# Substitutions in an Antibody Fv Modelled Against Integrase

The starting design was an antibody Fv modelled against integrase, or possibly a single domain of it, with both variable domains touching the target.

Target sequence: MGKVVTFRTTARRDESWAVVAFTGRGTRIASIYPTRAAAEADCEWRNRQVAAYRNFLERNEIAIPRHTIRPYRRADLPRAWRPLPALGFLHGQC

Starting design: VH: EVQLQQSGAELVRPGASVKLSCTASGFTFTSYPMHWVKQRPEQGLEWIGRILALPGDTRYAPKFQDKATITADTSSNTAYLQLSSLTSEDTAVYYCTRDIYTPLITLDYWGQGTTLTVSS VL: DIQMTQTTSSLSASLGDRVTISCRASQDISGFLNWYQQKPDGTVKLLIYYASDLESGVPSRFSGSGSGTDYSLTISNLEQEDIATYFCQQGLKDTLTFGGGTKLEIK

The two are predicted to dock like this:
Amino acid sequence: MGKVVTFRTTARRDESWAVVAFTGRGTRIASIYPTRAAAEADCEWRNRQVAAYRNFLERNEIAIPRHTIRPYRRADLPRAWRPLPALGFLHGQC
Amino acid sequence: EVQLQQSGAELVRPGASVKLSCTASGFTFTSYPMHWVKQRPEQGLEWIGRILALPGDTRYAPKFQDKATITADTSSNTAYLQLSSLTSEDTAVYYCTRDIYTPLITLDYWGQGTTLTVSS
Amino acid sequence: DIQMTQTTSSLSASLGDRVTISCRASQDISGFLNWYQQKPDGTVKLLIYYASDLESGVPSRFSGSGSGTDYSLTISNLEQEDIATYFCQQGLKDTLTFGGGTKLEIK
Repeated sequence: MGKVVTFRTTARRDESWAVVAFTGRGTRIASIYPTRAAAEADCEWRNRQVAAYRNFLERNEIAIPRHTIRPYRRADLPRAWRPLPALGFLHGQC
Repeated sequence: EVQLQQSGAELVRPGASVKLSCTASGFTFTSYPMHWVKQRPEQGLEWIGRILALPGDTRYAPKFQDKATITADTSSNTAYLQLSSLTSEDTAVYYCTRDIYTPLITLDYWGQGTTLTVSS
Repeated sequence: DIQMTQTTSSLSASLGDRVTISCRASQDISGFLNWYQQKPDGTVKLLIYYASDLESGVPSRFSGSGSGTDYSLTISNLEQEDIATYFCQQGLKDTLTFGGGTKLEIK
């Protein structure tokens, strides 16, 4: 088995842990947490919500979103930023 | 702007049923679970249940499993709460509220509330 | 079920005061806690989510803190519009429960 390679596994002093959503229309920060473990749990939860609706997404030709985590500075979030709903991508809300 | 507009006050007799409505605007109705919350002065806030309107997936608090039925109509962006076999214990204000749909259930917009009075 | 306890049911304070409202969970909820404001007319607003994140449009005089089982809502520089009942809510897992509420009145 090959290893899963991640680019960075530790956060810098001014960083938190973001859940990043990938769609066919780009990337967005879905949520952000002070700990890696919380971000991993959110990421897994979001991927499970997406998987539950996969057939609906494919039938409607919506790109299947997927989620991963990365270090991220909370200060870099837009002022009006809010967490994304798990299925907000379905109707262009992302 | 997000709005949740609830139906008007109800006065009903014991043993009857009632159906309360909550009409949503300003957001994609099918992307957010809709919740119902009961408030009596002496009991505080109680969660009843929620619906994700597409595909119509519901969950209920155990104490409301046999009392409440939550439905939704995606053509009118309306969620409904039906309460059956009404008793004086059902006299309360009922709120509909939107869930931001993250791992922490978070209710970011609330309707104005509907007062239900169950009286002989 | 996770029980949420707000031991202070009613609180009286003066304009400009700093007040703290407490909330305790019956088990560790890992910051999965929100705060809501209910005005006397019955309108309800989200104030704080995930223990300490301020909802958009909420004045910065509101803040949340805590971890594990113990959480607090703090209002600095109390204003007349802050007359309300404040509820904590846990949302861990598939169900949610609210604290009993703390009614804040201005002297």

Numbering runs sequentially along each chain. HC and LC mark the binder's heavy and light chains, and residues without either label belong to the target.

In CDR-H2, HC Leu52 and HC Pro55 rested on Tyr53, and HC Leu54 on Phe56. In CDR-H3, HC Tyr101 lay between helical Trp45 and the Pro85–Leu87 loop, forming a backbone hydrogen bond with Ala86, while HC Pro103 met Asp42 and Trp45. CDR-H1 reached toward the target's C-terminus. LC Tyr50 lay against Tyr33, and acidic residues of the binder formed salt bridges with Arg74 and Arg82.

All structures and binding effects were predicted from computer models, and none was measured. Each step was compared with the parent sequence, the best design up to that point, which was replaced only when a variant improved on it.

## Step 1. HC position 54

For the variant changing HC leucine 54 to phenylalanine, predicted affinity fell. Leucine had packed against Phe56, but the variant could not be placed reliably on the target. A rigid ring may have fitted less readily, although no contacts were available to confirm this.

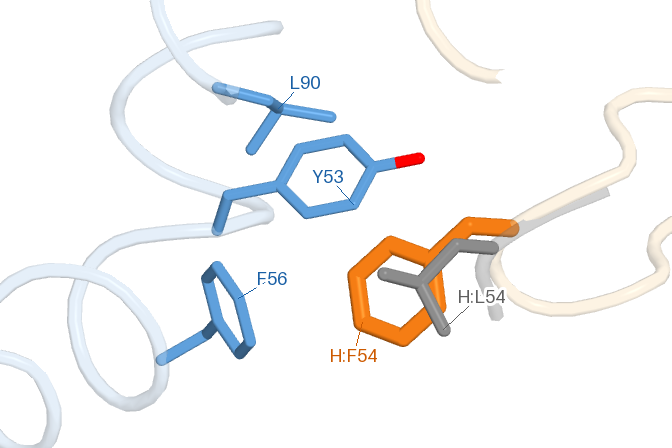
HC leucine 54 to phenylalanine near Tyr53, Phe56 and Leu90, with the old side chain gray, the new one orange and target residues blue. The close-ups each come from a single predicted structure, whose polar contacts are dashed; the text goes by what most predictions agree on, which may be fewer bonds.

## Step 2. HC positions 52 and 101

The binder was modified by changing HC leucine 52 to isoleucine and HC tyrosine 101 to arginine, and its predicted affinity dropped steeply. The original residues had covered Tyr53 and the surface between Trp45 and Leu87, respectively. No trustworthy pose emerged, and this step alone could not divide the loss between the substitutions.

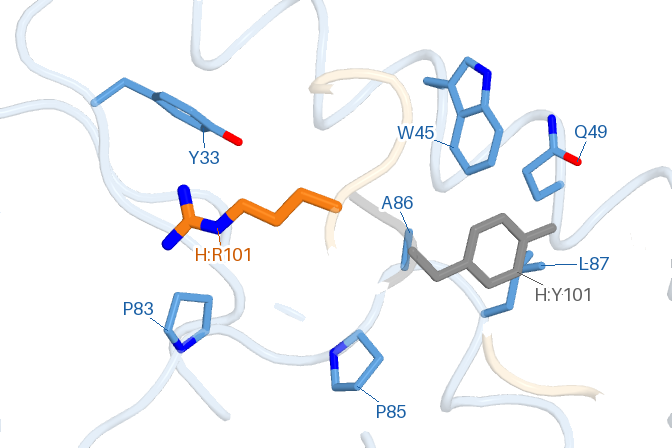
HC tyrosine 101 to arginine, with Tyr33, Trp45, Gln49 and the loop around Ala86.

## Step 3. HC position 101

Where only HC tyrosine 101 was changed to arginine, computed affinity declined. The pose was again uncertain, but a charged, flexible chain was probably a poor replacement for a ring among Trp45, Pro85, Ala86 and Leu87. The loss was smaller than in step 2, suggesting that HC Ile52 had added to it there.

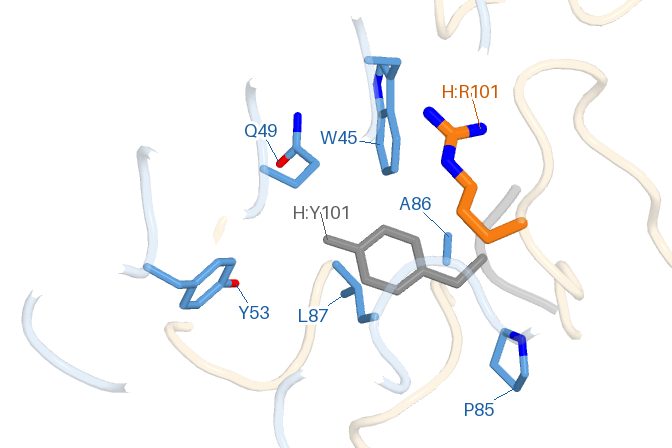
HC tyrosine 101 to arginine, with Trp45, Gln49, Tyr53 and Pro85–Leu87.

## Step 4. HC position 54

The model indicated that changing HC leucine 54 to methionine left binding about the same. Methionine packed on Phe56 as leucine had, consistent with a site that accepted a flexible, nonaromatic hydrophobe. The parent sequence kept leucine.

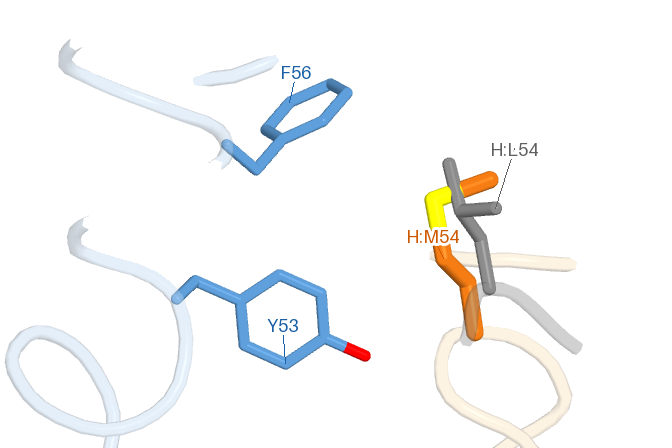
HC leucine 54 to methionine beside Tyr53 and Phe56.

## Step 5. HC position 55 and LC position 50

HC proline 55 to phenylalanine and LC tyrosine 50 to arginine were assessed together, and the prediction was a gain. Proline had touched only Tyr53, whereas phenylalanine also reached Phe56 and Leu87, plausibly burying more nonpolar surface. Arginine preserved the packing on Tyr33 and added a hydrogen bond to the Ile32 backbone, though it brought positive charge near Arg74. Neither substitution could be credited separately, and both entered the parent sequence.

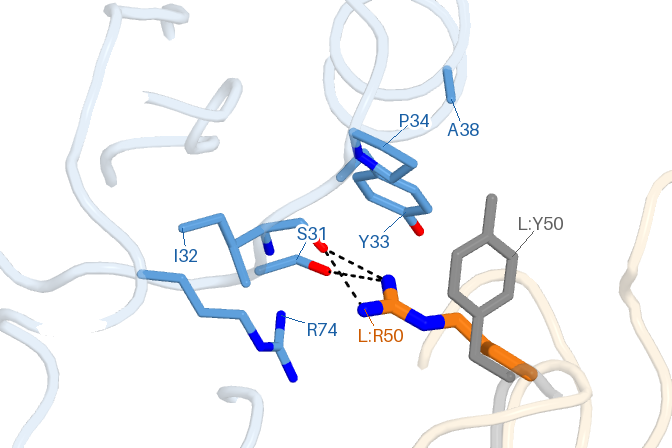
LC tyrosine 50 to arginine, with target residues Ser31–Pro34, Ala38 and Arg74.

## Step 6. HC position 103

With HC proline 103 changed to leucine, predicted affinity rose. Leucine kept the contacts with Asp42 and Trp45 and extended to Ala41, probably covering the helix face more fully. Elsewhere, LC Phe32 settled against Tyr33, while HC Thr30 lost a hydrogen bond to His91. Leucine was carried forward.

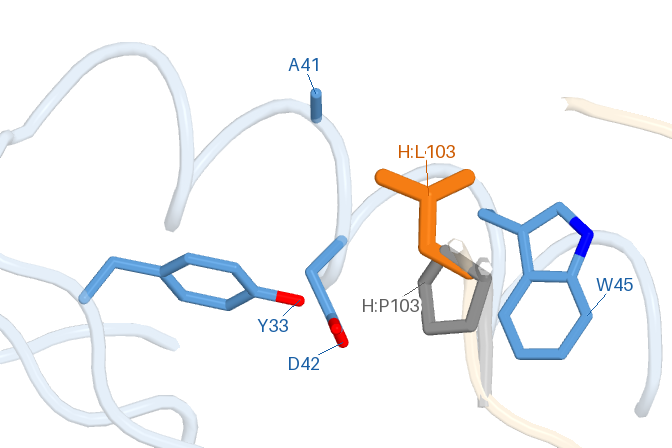
HC proline 103 to leucine, with Tyr33, Ala41, Asp42 and Trp45.

## Step 7. HC position 104

Changing HC leucine 104 to proline lowered the modelled affinity. Neither residue touched the target consistently, and neighboring HC Leu103 actually gained a backbone hydrogen bond to Tyr33. The contacts did not explain the loss, and leucine stayed.

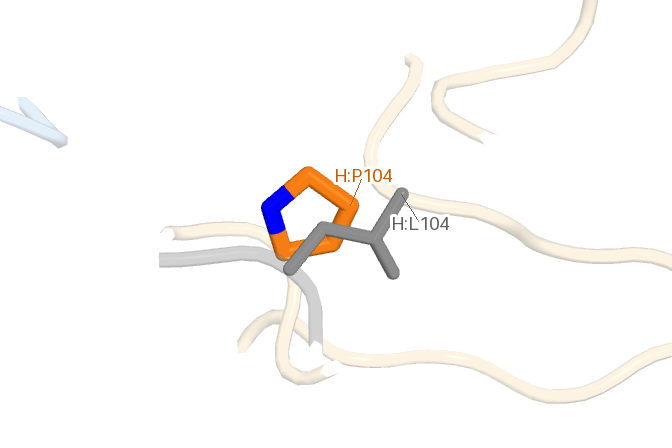
HC leucine 104 to proline, with no target residue close enough to be drawn.

## Step 8. HC position 101

Where HC tyrosine 101 was changed to leucine, predicted affinity fell sharply. Leucine retained Trp45, Ala86, Leu87 and the backbone hydrogen bond, but lost Pro85 and Gln49, with which tyrosine by now both packed and hydrogen-bonded. HC Tyr32, HC Phe55 and HC Asp57 also lost packing. Hydrophobicity alone seemed insufficient without tyrosine's reach and polar tip.

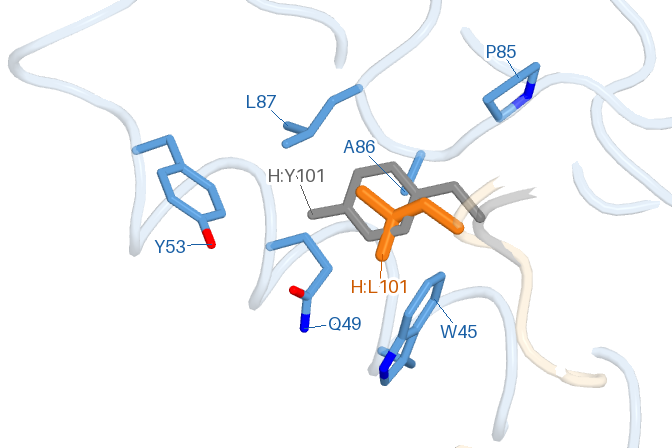
HC tyrosine 101 to leucine among Trp45, Gln49, Tyr53 and Pro85–Leu87.

## Step 9. HC position 103

According to the model, HC leucine 103 to tyrosine left binding essentially intact. The ring covered the same Ala41, Asp42 and Trp45, while HC Phe55, HC Asp57 and HC Tyr101 each lost some packing. The site apparently tolerated extra bulk without rewarding it, and leucine remained.

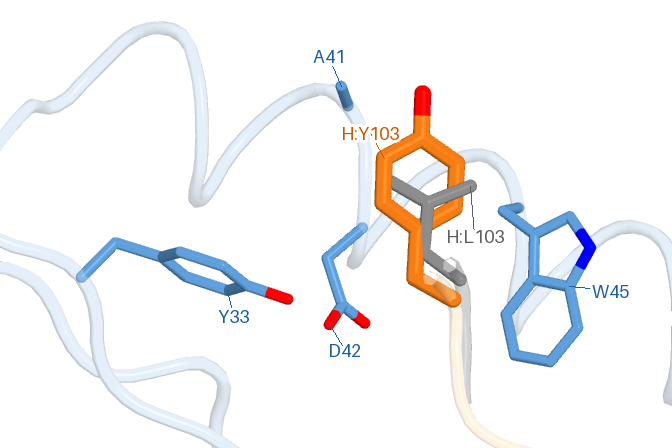
HC leucine 103 to tyrosine, with Tyr33, Ala41, Asp42 and Trp45.

## Step 10. HC position 57

HC aspartate 57 to tyrosine was evaluated, and the computed result was a loss. Aspartate had packed against Tyr53 and hydrogen-bonded to it, whereas tyrosine found no lasting partner. HC Phe55 also parted from Leu87, and LC Phe32 from Tyr33. A short hydrogen-bond acceptor appeared better suited to this spot.

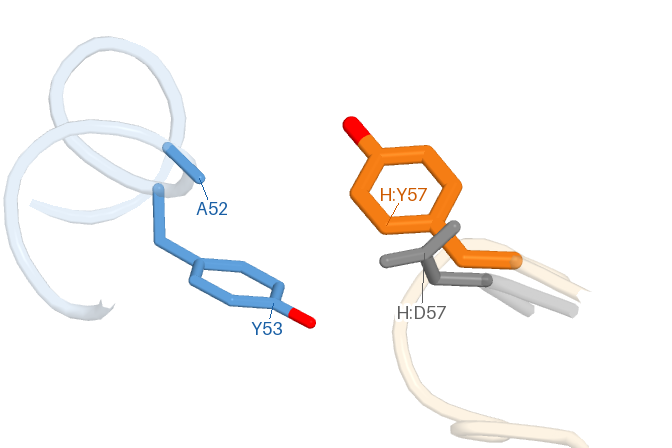
HC aspartate 57 to tyrosine near Ala52 and Tyr53.

## Step 11. HC positions 52 and 104

For the variant combining HC leucine 52 to phenylalanine with HC leucine 104 to proline, predicted affinity increased. Phenylalanine took over the packing on Tyr53, while proline still had no steady contact. HC Leu103 gained the backbone hydrogen bond to Tyr33, LC Phe32 reached Ala38 and Ala41, and HC Tyr101 lost Pro85.

Proline alone had been unfavorable in the same parent sequence, so the gain probably came from the new aromatic pairing or from the two substitutions cooperating. Both were kept.

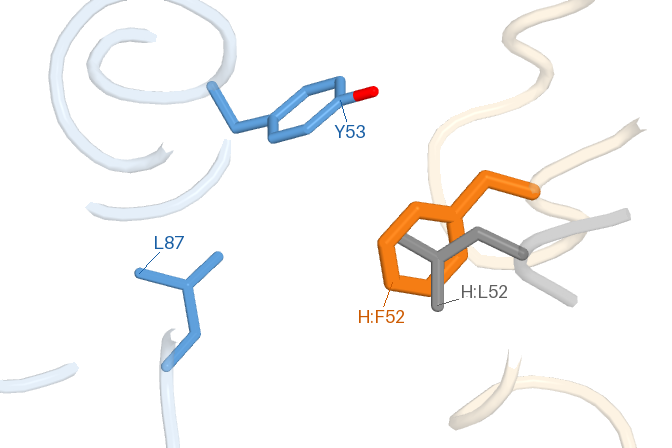
HC leucine 52 to phenylalanine beside Tyr53 and Leu87.

## Step 12. HC position 101

When the binder was modified from HC tyrosine 101 to histidine, its predicted affinity decreased. Histidine preserved all of tyrosine's contacts, including the hydrogen bonds to Gln49 and Ala86, and HC Phe52 and HC Thr102 gained packing on Leu87 and Pro83, respectively. The contacts therefore gave no explanation, although a smaller, more polar ring may have filled the site less well.

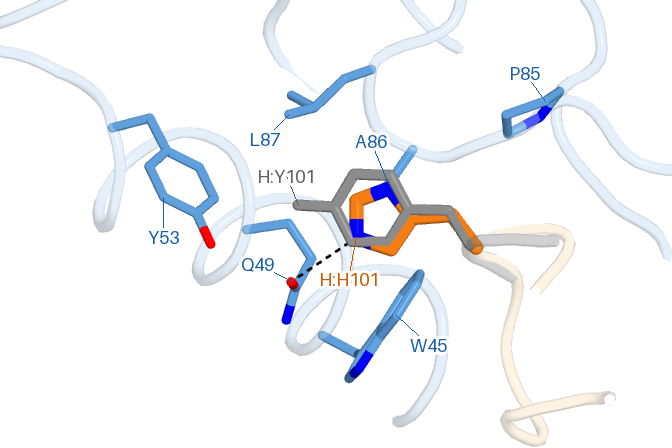
HC tyrosine 101 to histidine among Trp45, Gln49, Tyr53 and Pro85–Leu87.

## Step 13. HC position 105

Where HC isoleucine 105 was changed to tyrosine, computed affinity climbed. Isoleucine had made no persistent contact, but tyrosine packed on Trp45, and the pose shifted. HC Ser31 and HC Tyr101 now met Leu90, and HC Leu54 met Phe89, while HC Leu103 gave up Tyr33, Asp42 and Trp45. The gain plausibly reflected both the aromatic contact and closer engagement of the hydrophobic loop. This variant became the parent sequence.

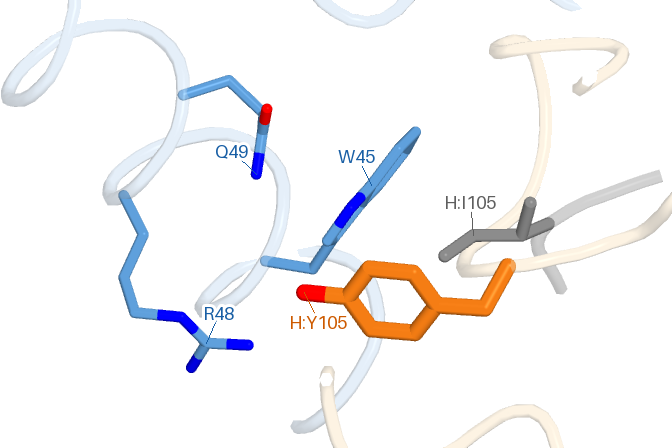
HC isoleucine 105 to tyrosine, with Trp45, Arg48 and Gln49.

## Step 14. HC positions 52 and 54

The model suggested that HC phenylalanine 52 to threonine, together with HC leucine 54 to tyrosine, weakened binding. Threonine still touched Tyr53 and added a hydrogen bond to it, but lost Leu90. Tyrosine kept Phe56 but lost Phe89. HC Ser31 and HC Tyr101 also left Leu90. Reduced packing on the loop was a likely cost, though neither substitution was isolated.

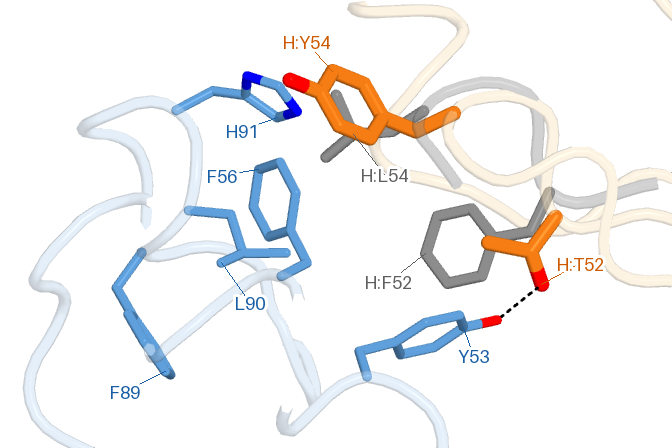
HC phenylalanine 52 to threonine and HC leucine 54 to tyrosine, with Tyr53, Phe56 and Phe89–His91.

## Step 15. LC position 30

LC serine 30 to threonine was assessed, and the predicted effect was neutral. Serine had only grazed Ala37 and Ala38, and threonine brushed Ala41 as well. Such glancing contact probably buried too little surface to matter, and serine was retained.

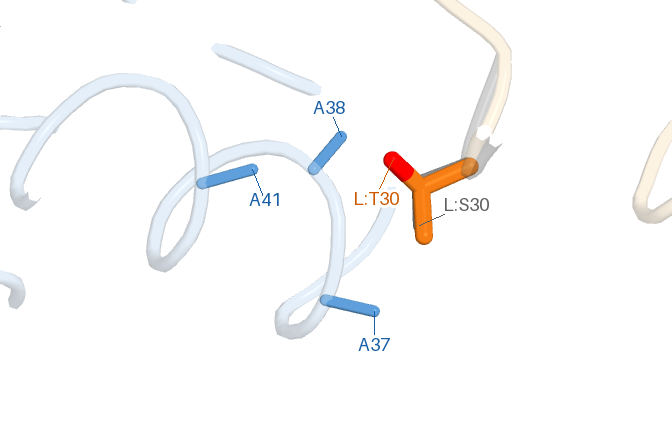
LC serine 30 to threonine near Ala37, Ala38 and Ala41.

## Step 16. HC position 52

For the HC phenylalanine 52 to tryptophan variant, predicted affinity was lower. Tryptophan kept Tyr53 and Leu90 and added Leu87, so lost contacts could not account for the result. The larger ring may have crowded a space that phenylalanine already filled.

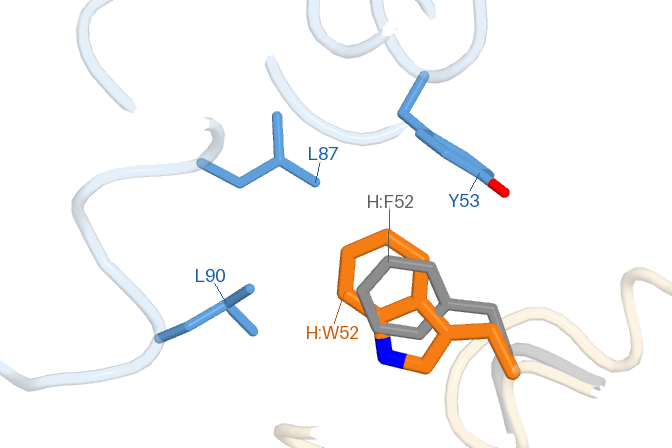
HC phenylalanine 52 to tryptophan among Tyr53, Leu87 and Leu90.

## Step 17. HC positions 32 and 57

Changing HC tyrosine 32 to glutamate and HC aspartate 57 to asparagine reduced modelled affinity greatly. Neither residue at HC position 32 held a steady contact, and asparagine reproduced aspartate's interactions with Tyr53. Elsewhere, HC Leu54 lost Phe89 and HC Tyr101 lost Leu90, although HC Phe52 gained Leu87. An indirect effect on loop seating was possible, but the contacts identified neither substitution as the cause.

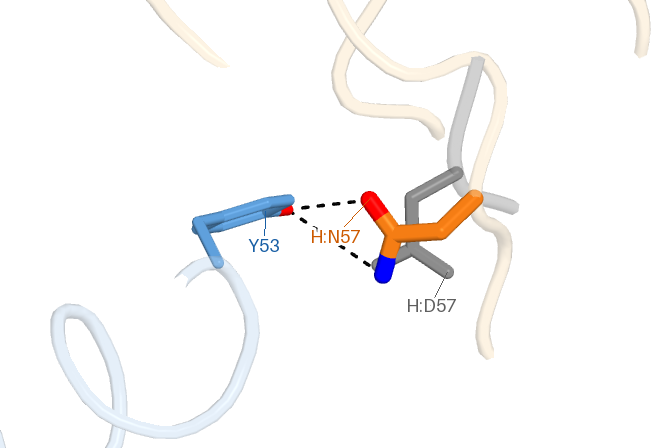
HC aspartate 57 to asparagine beside Tyr53.

## Step 18. HC position 54

Where HC leucine 54 was changed to methionine in the current parent sequence, predicted affinity held steady. Methionine kept Phe56 and Phe89 and reached Leu90, and LC Arg50 no longer lay close to Arg74. As in step 4, the two side chains seemed interchangeable, and leucine stayed.

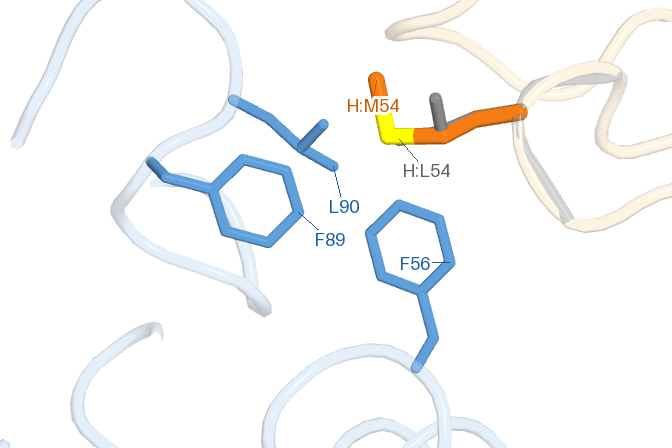
HC leucine 54 to methionine, with Phe56, Phe89 and Leu90.

## The final design

The best design came from step 13 and carried HC Phe52, HC Phe55, HC Leu103, HC Pro104, HC Tyr105 and LC Arg50. It was predicted to bind far better than the starting design, with a confidently modelled interface.

Final sequence: VH: EVQLQQSGAELVRPGASVKLSCTASGFTFTSYPMHWVKQRPEQGLEWIGRIFALFGDTRYAPKFQDKATITADTSSNTAYLQLSSLTSEDTAVYYCTRDIYTLPYTLDYWGQGTTLTVSS VL: DIQMTQTTSSLSASLGDRVTISCRASQDISGFLNWYQQKPDGTVKLLIYRASDLESGVPSRFSGSGSGTDYSLTISNLEQEDIATYFCQQGLKDTLTFGGGTKLEIK

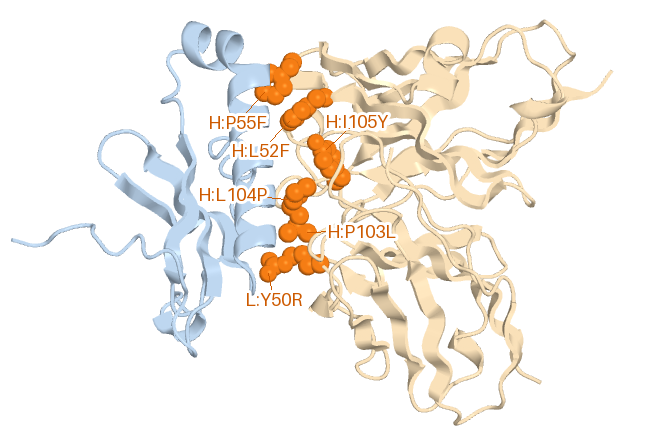
The whole final complex, with the target pale blue, the binder pale orange and side chains that differ from the start as orange spheres.

## What the predictions favored

The predictions favored nonpolar coverage of Trp45, Tyr53, Phe56 and the loop through Leu90. In CDR-H2, this meant phenylalanine at HC positions 52 and 55, each introduced in a pair, and leucine or methionine at HC position 54. HC Asp57 and HC Arg50 supplied hydrogen bonds to Tyr53.

In CDR-H3, tyrosine was preferred at HC position 101, where it packed on Trp45 and Leu90 and hydrogen-bonded to Gln49 and the Ala86 backbone. HC Tyr105 and HC Pro104 also covered Trp45, while HC Thr102 lay along Pro83–Pro85 and made a backbone hydrogen bond with Arg46. HC position 103 accepted leucine or tyrosine before the pose shifted. The light chain held Tyr33 through LC Phe32 and LC Arg50, the latter also bonding to the Ile32 backbone.

The predictions argued against arginine, leucine or histidine at HC position 101, tryptophan at HC position 52, tyrosine at HC position 57 and proline at HC position 104 on its own. With less certainty, they also disfavored rings at HC position 54, β-branched residues at HC position 52, and HC Glu32 combined with HC Asn57.